A nanobody against a DUF192 domain protein

A phenylalanine, flanked by an alanine and a tyrosine, sits in a loop of our target, a DUF192 domain-containing protein from Myxococcia. The binder facing this site is a 123-residue nanobody. All structures and binding effects described here are computed, and none is measured.

Target sequence: MKRGRIPCFTLMTALLVLACSNADSEPPPDAWVEIESKRIAVELAETPADQAKGLGYREDLPWNTGMYFTYDRPAFYSFWMKGMRFPIDIVWIRAGRIVDLHRDVPFEPGGNGPTLQPREIIDAVLEVPAGYAAANGWRIGNRVRLDRPNEASNPTH

Starting nanobody: QVQLVESGGGLVQAGGSLRLSCAASGSISNIIGMGWYRQAPGKERELVAAISNRTKTYYADSVKGRFTISRDNAKNTVYLQMNSLKPEDTAVYYCNFQEGPEDAGGGFPEDYWGKGTPVTVSS

Predicted structure:
């Protein structure tokens, strides 16, 4: 339904029941990714369904956030921009290191956009807002650490 | 009902050569990658060589310079030429084909695996 968060204010009913907005709190991320002392809140894409959807059909991707894709074996995986509504940087990862970068990957409204493959085999991918990798000086060879909140919250096997 | 049929394995002396072939029987509409994996007794299956649909290749460090992966798209066949074989190359070798989704949607590829072909390199 609709977001009805705004009306909780006003002094007259403050003593009764105020359903204050939850606009100030963000849900905890699935995990964190750290690269060169920069810490990124991420959603995890670990199942085939989540990986197929990725960031498709979203309106935006906030700065300092991303989506982290994990795979059970290294391979040449293809990525595409289907359903994307904004450009991104794609960080290709193998064994905890950046092995390739595609910056400012464009999207195609109503279309599939480009299909991309890394120059190396990979076992993980980080997608962040376009320009984020350049802003943080990320480059091939940088270490990548995935920090999960705890093992009980692991969404996949 | 795709089946992958491997051939070319067997027993060979150290320093010898073998050529593995793997052909798909049936239809795979969108092959995005092919590879060879191996599994020695008591070890995990490991990637040996891979080739993408854009002709990028990968080789494990232990086989670089000795093994060559290639493909014949007209025959849906992948090959592994194995030269200068060592006893450490002894394993069951499996081929793998990766199929992308039928629609233009991205995502997790479907994997097809062969049943494996044993390679034994005697010293």
């Amino acid at each position: 339904m609709k977001r009805g968060r705004i009306p909780c204010f006003t002094l007259m009913t403050a003593l009764l029941v105020l359903a204050c907005s939850n606009a100030d709190s963000e849900p905890p991320p699935d995990a964190w990714v750290e690269i060169e002392s920069k810490r990124i809140a991420v959603e995890l894409a670990e199942t085939p369904a989540d990986q197929a959807k990725g960031l498709g059909y979203r309106e935006d991707l906030p700065w300092n956030t991303g989506m982290y894709f994990t795979y059970d074996r290294p391979a040449f995986y293809s990525f595409w921009m289907k359903g994307m509504r904004f450009p991104i940087d794609i960080v290709w990862i193998r064994a905890g290191r950046i092995v390739d970068l595609h910056r400012d990957v464009p999207f195609e409204p109503g279309g599939n956009g480009p299909t991309l493959q890394p120059r190396e085999i990979i076992d993980a991918v980080l997608e962040v807002p376009a320009g984020y990798a350049a802003a943080n000086g990320w480059r091939i060879g940088n270490r990548v650490r995935l920090d999960r909140p705890n093992e009980a919250s692991n969404p996949t096997h | 009902q795709v089946q992958l049929v491997e051939s070319g394995g067997g027993l060979v002396q150290a320093g010898g050569s073998l050529r593995l072939s793997c052909a798909a029987s049936g239809s795979i509409s969108n092959i995005i990658g092919m590879g060879w994996y191996r599994q020695a007794p008591g070890k995990e299956r490991e990637l040996v060589a891979a080739i993408s649909n854009r002709t990028k290749t990968y080789y494990a460090d232990s086989v670089k310079g000795r093994f060559t992966i290639s493909r014949d798209n007209a025959k849906n066949t992948v090959y592994l030429q194995m030269n200068s074989l060592k006893p450490e190359d002894t394993a069951v070798y499996y081929c793998n084909f990766q199929e992308g989704p039928e629609d233009a949607g991205g995502g997790f590829p479907e994997d097809y695996w062969g049943k494996g072909t044993p390679v034994t390199v005697s010293s």

Residues are numbered sequentially along each chain, without an antibody numbering scheme. Each mutant is made from, and compared with, the best design so far, called the reference. The first reference is the starting nanobody, which cannot be placed on the target with confidence.

Problem: What does G33->Q do in the binder's CDR1?

Solution: The mutant is a better predicted binder and becomes the reference. The uncertain starting pose leaves no old contacts to compare. Q33 lies against target A75 and F76 and hydrogen-bonds to the F76 backbone, so a side chain with both reach and a polar tip probably helps anchor this loop.

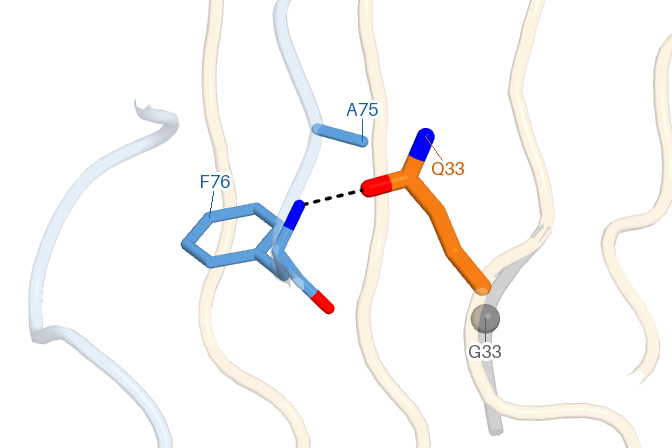
G33->Q beside target A75 and F76, with the old residue in gray, the new in orange and target residues in blue. Throughout, dashed lines are the polar contacts of just the one model drawn; a bond that most other predictions lack is treated as absent in the text.

Problem: How does the binder respond to S52->G in CDR2?

Solution: It becomes a far poorer predicted binder, and the reference stays. S52 rests against target F76 and hydrogen-bonds to target Q117, whereas with glycine the whole pose is uncertain. The small serine appears to tie those two target loops to the binder.

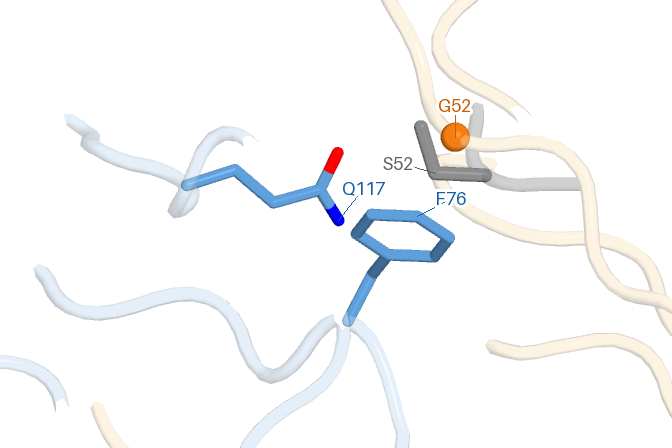
S52->G with target F76 and Q117.

Problem: Can histidine stand in for arginine in CDR2, as R54->H?

Solution: This mutant is a poorer predicted binder and is dropped. Both side chains lie against target Q117, but only arginine hydrogen-bonds to the backbone of target T115. Histidine may be too short to reach it.

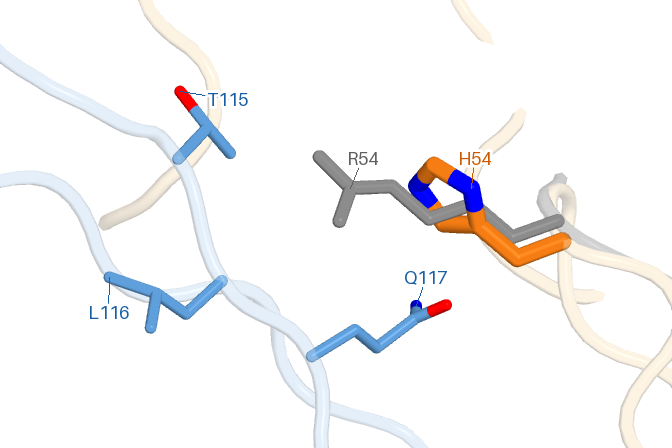
R54->H near target T115, L116 and Q117.

Problem: What follows from P109->N in CDR3?

Solution: A far better predicted binder results, and it takes over as the reference. Proline and asparagine both touch target Y77. The gains lie earlier in the loop, where binder G105, G106 and G107 form backbone-to-backbone hydrogen bonds with target K82, W80 and Q51, respectively. Exchanging the rigid ring for asparagine plausibly lets this glycine-rich stretch settle against the target.

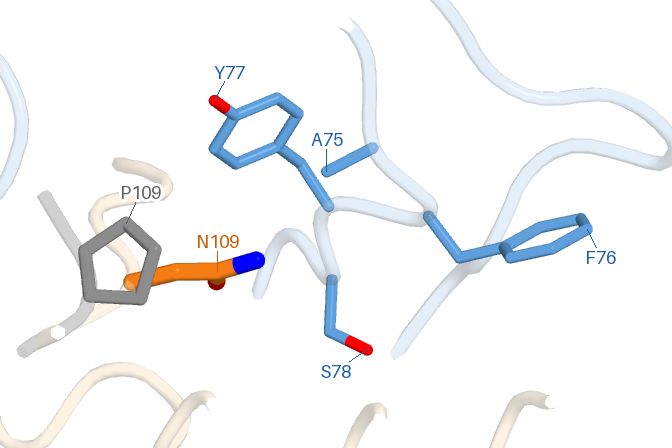
P109->N alongside target A75, F76, Y77 and S78.

Problem: What happens when CDR3 takes a leucine, G100->L?

Solution: Predicted binding is about the same, so the reference is kept. G100 has no lasting contact, while leucine reaches target W80 and T115. Other contacts appear too, including binder Q33 and A50 against target F76, but binder G105 loses its backbone bond to target K82. The gains and the loss may cancel.

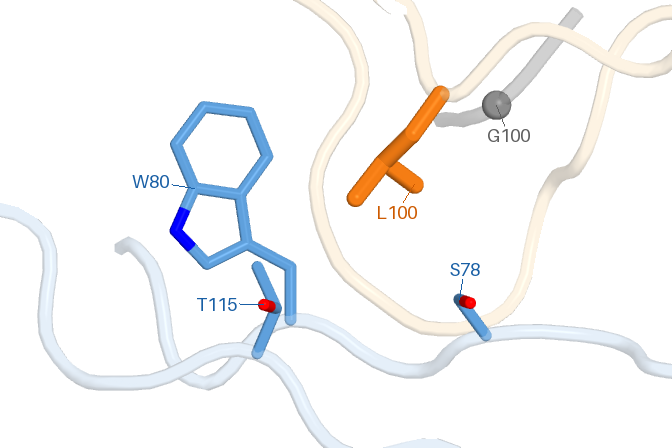
G100->L with target S78, W80 and T115.

Problem: How does T57->G in CDR2 fare?

Solution: The mutant is a far poorer predicted binder and is set aside. T57 only grazes target F76, and glycine makes no consistent contact, which hardly explains so large a change. Amid other shifts, binder N53 loses its hydrogen bond to target Q117 and binder K56 leaves F76. Threonine may be supporting the shape of CDR2.

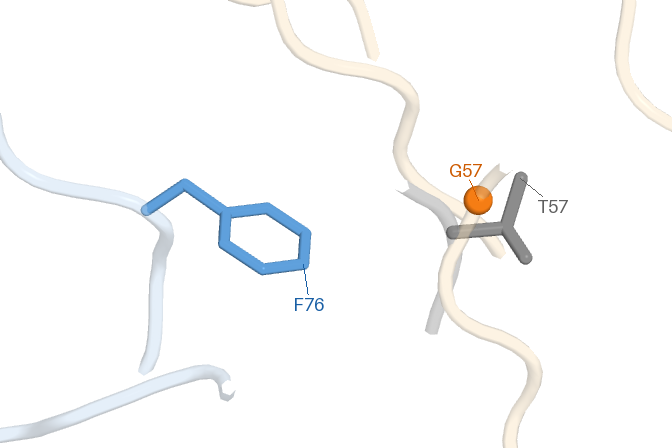
T57->G next to target F76.

Problem: What is the effect of a negative charge in CDR3, from N109->D?

Solution: Aspartate gives a poorer predicted binder, so asparagine stays. The contact with target Y77 disappears, as do the backbone bonds of binder G105, G106 and G107 to their partners, although G106 finds target Q51 instead. Aspartate lacks proline's ring too, so removing the ring is not enough. The neutral amide itself seems to suit this loop arrangement.

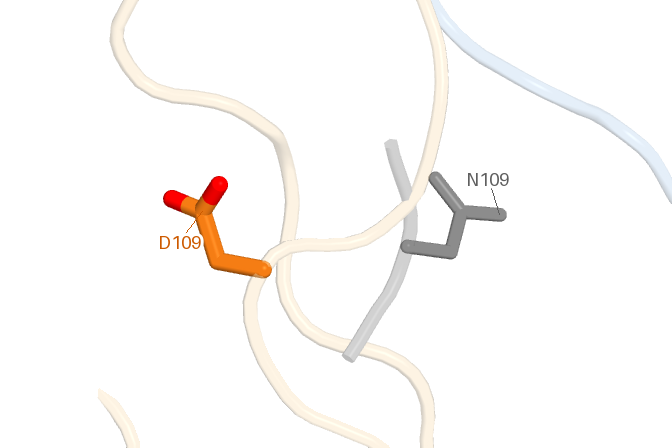
N109->D, with the old binder superimposed on the new pose and no target residue near enough to draw.

Problem: Where does K56->Y in CDR2 leave the design?

Solution: It is a better predicted binder and the new reference. Lysine touches only target F76, while the broad tyrosine ring also covers target P118 and R119. It probably helps both by adding surface and by removing a positive charge near that arginine. Binder N109 now hydrogen-bonds to the F76 backbone, although binder I32 leaves target S78 and the G105 and G106 bonds to target K82 and W80 go.

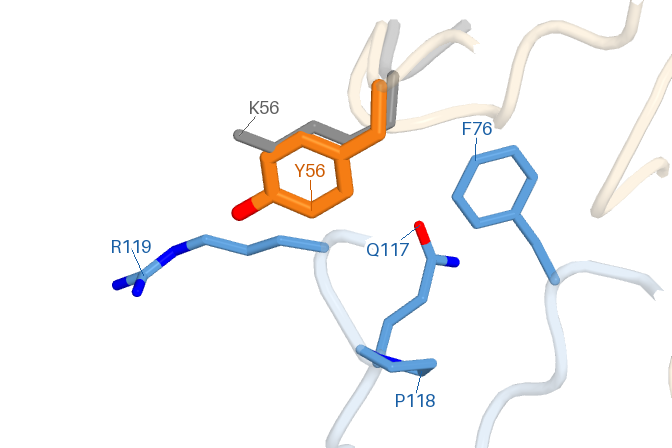
K56->Y among target F76, Q117, P118 and R119.

Problem: What comes of shortening a CDR1 side chain with I32->V?

Solution: The mutant is neither a better nor a poorer predicted binder to any clear degree, and it is not adopted. Isoleucine leans on target F76, and valine on target S78. Meanwhile, binder Y58 meets F76 and binder G105 regains its bond to target K82. Either branched side chain seems acceptable here.

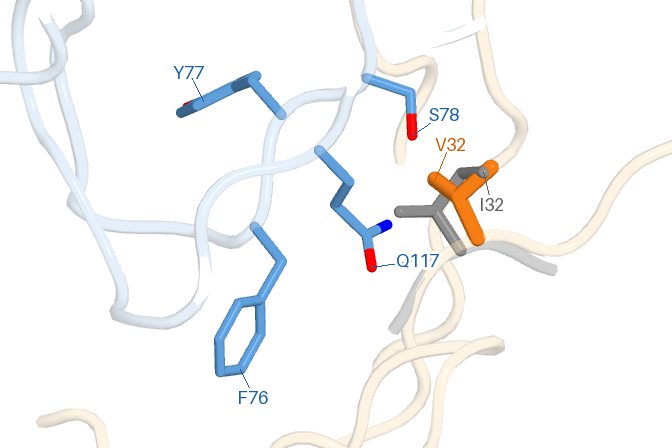
I32->V with target F76, Y77, S78 and Q117.

Problem: What does a large ring do in CDR2, with I51->W?

Solution: It makes a poorer predicted binder, and the reference holds. I51 only brushes target F76, and tryptophan has no stable contact with the target. Other binder residues actually gain contacts, so the interface does not explain the result. This position usually faces a nanobody's core, where tryptophan may fit badly.

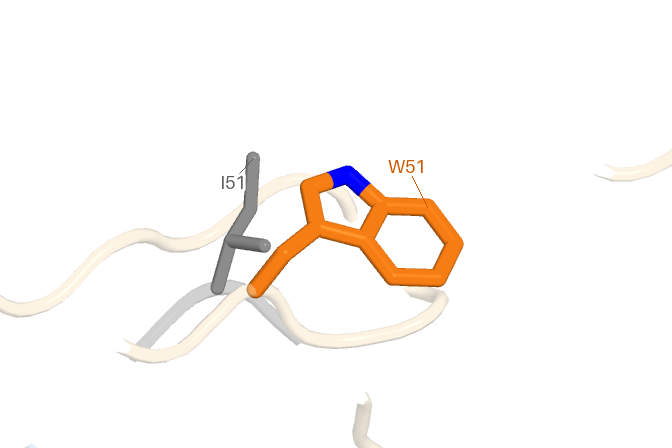
I51->W, with no target residue close enough to show.

Problem: And what of N53->Y, also in CDR2?

Solution: Here the result is a poorer predicted binder, which is discarded. Asparagine hydrogen-bonds to target Q117. Tyrosine merely lies against that residue, and binder R54 loses its own contact with it. A new bond from the binder's I32 backbone to Q117 does not compensate, suggesting that a compact polar partner suits this glutamine.

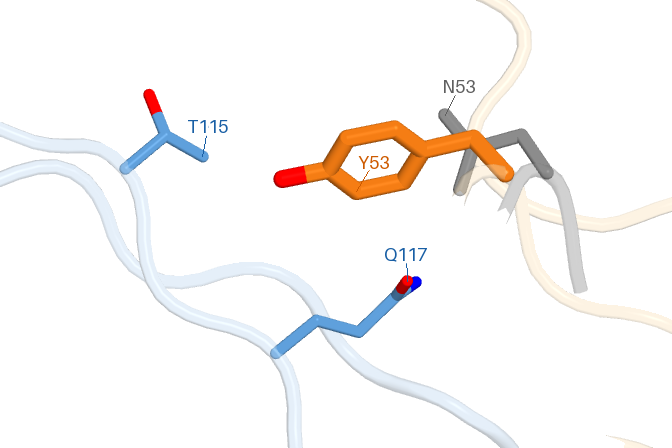
N53->Y near target T115 and Q117.

Problem: How does D111->I change things toward the end of CDR3?

Solution: A far poorer predicted binder emerges, so D111 is retained. Aspartate forms a salt bridge with target R73, which isoleucine scarcely reaches. The hydrogen bond from binder framework residue Y37 to R73 also vanishes. The likely cost is that the arginine is left without these polar partners.

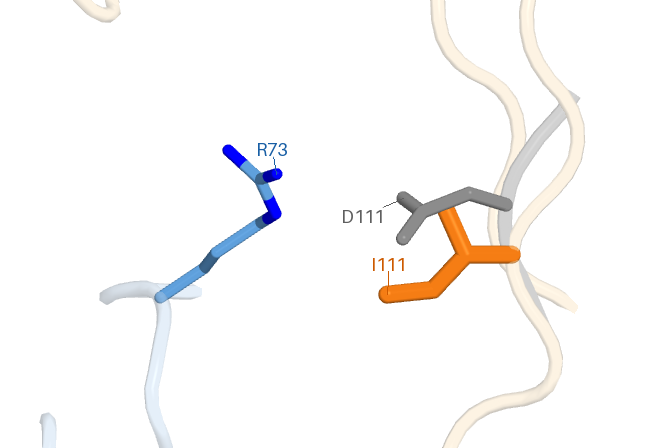
D111->I opposite target R73.

Problem: What if CDR3 gives up a charge through D103->N?

Solution: The mutant is an essentially equal predicted binder, and the reference is unchanged. The salt bridge to target K82 gives way to contact with target A52. However, binder G105 bonds to the K82 backbone and binder R54 gains a hydrogen bond to target T115. This salt bridge appears replaceable, perhaps because the flexible loop can find other contacts.

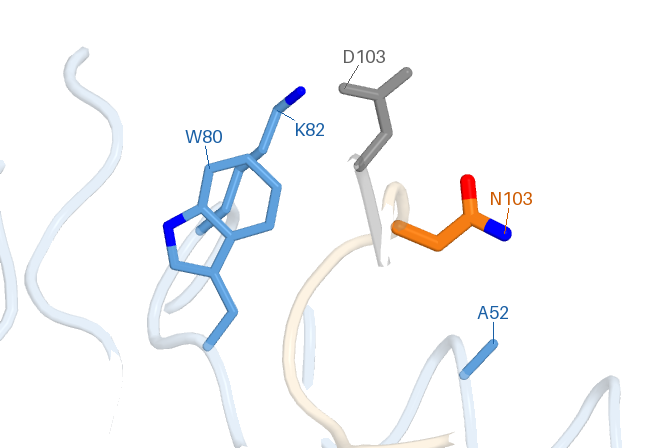
D103->N with target A52, W80 and K82.

Problem: How does a hydrophobic side chain fare in CDR3, with N109->I?

Solution: Isoleucine yields a poorer predicted binder and is not kept. N109 touches target Y77 and hydrogen-bonds to the backbone of target F76, and I109 maintains neither contact. Taken with proline and aspartate, this points to a preference for a neutral side chain that can donate a hydrogen bond.

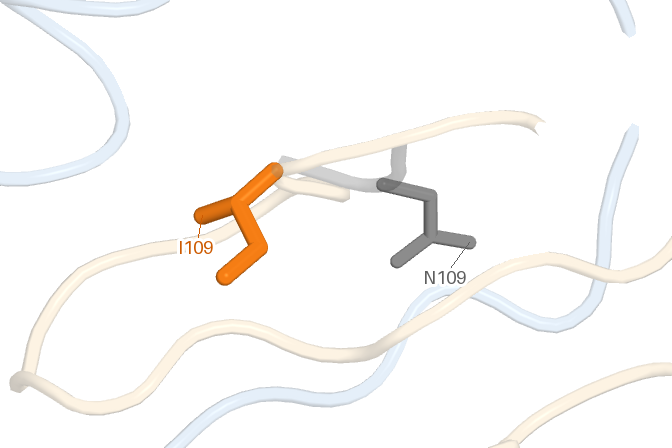
N109->I, with the old binder overlaid on the new pose and no target residue within drawing range.

Problem: What does R54->V do to CDR2?

Solution: The design becomes a far poorer predicted binder, so arginine remains. Valine cannot make the side-chain bond to the target's T115 backbone and only skims target Q117, and binder N53 loses its bond to Q117 as well. Histidine preserves the Q117 contact and costs less, which suggests that both length and hydrogen bonding count.

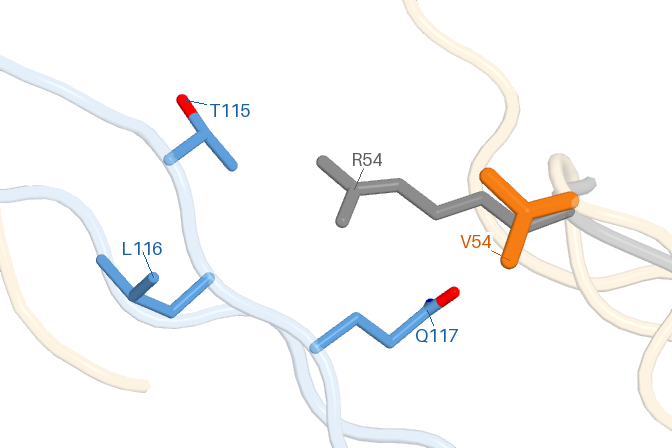
R54->V beside target T115, L116 and Q117.

Problem: What is the outcome of T57->D in CDR2?

Solution: This is a poorer predicted binder, and threonine stays. Both side chains make only glancing contact with target F76, so direct contacts offer little explanation. Since glycine also falls short, the branched threonine may matter for the binder's own local structure.

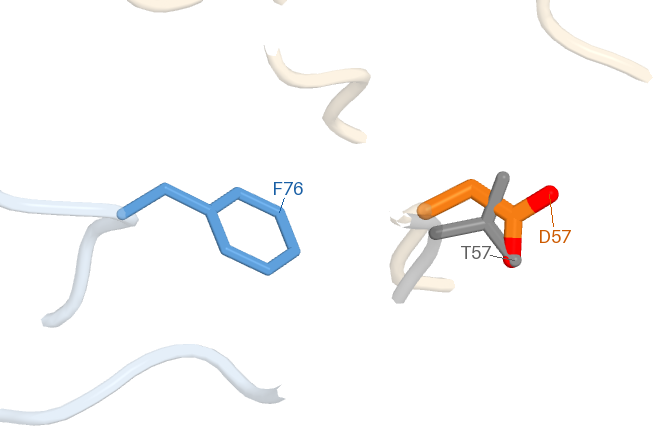
T57->D next to target F76.

Problem: What does a hydroxyl in CDR3 bring, with A104->S?

Solution: As a predicted binder the mutant is roughly level with the reference, which is kept. Alanine sits against target A52, whereas S104 makes a backbone hydrogen bond to target W80. One modest contact seems to substitute for another.

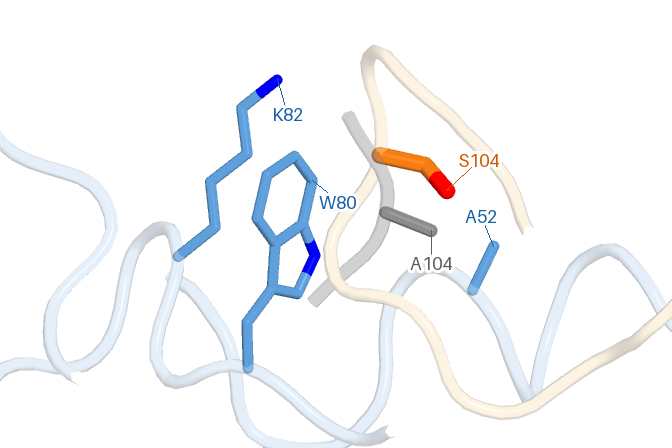
A104->S with target A52, W80 and K82.

The best design overall carries G33->Q/K56->Y/P109->N. It is a far better predicted binder than the starting nanobody, and its interface is modelled with confidence.

Final nanobody: QVQLVESGGGLVQAGGSLRLSCAASGSISNIIQMGWYRQAPGKERELVAAISNRTYTYYADSVKGRFTISRDNAKNTVYLQMNSLKPEDTAVYYCNFQEGPEDAGGGFNEDYWGKGTPVTVSS

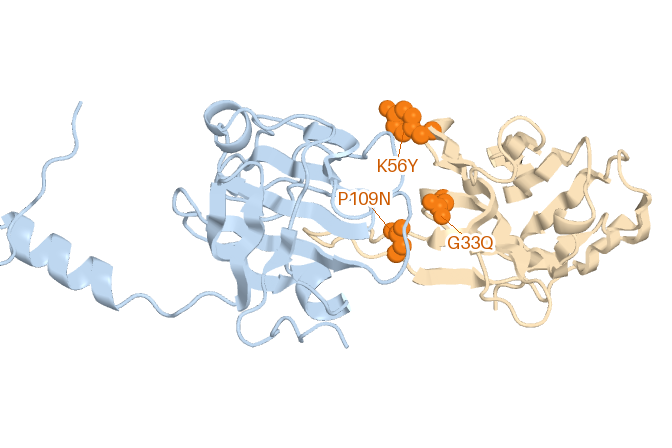
The whole final complex, with the target in pale blue, the binder in pale orange and the side chains that differ from the start as orange spheres.

What, then, does this target want? The predictions favor surrounding target F76, with binder I32, Q33, A50, S52 and Y56 against it and the neutral amides of binder Q33 and N109 bonding to its backbone. An aromatic ring at binder position 56 extends that cover to target P118 and R119. Target Q117 is best served by small polar side chains at binder positions 52 and 53, with a long arginine at 54 reaching the target's T115 backbone. Target R73 calls for an acid at binder position 111, supported by binder Y37.

The predictions argue against glycine at binder position 52, bulk at 51 or 53, shorter side chains at 54, and a hydrophobic replacement at 111. They also favor keeping threonine at 57, despite its slight contact, and avoiding proline, aspartate or isoleucine at 109. Binder positions 32, 100, 103 and 104 tolerate the substitutions tried, with no predicted gain.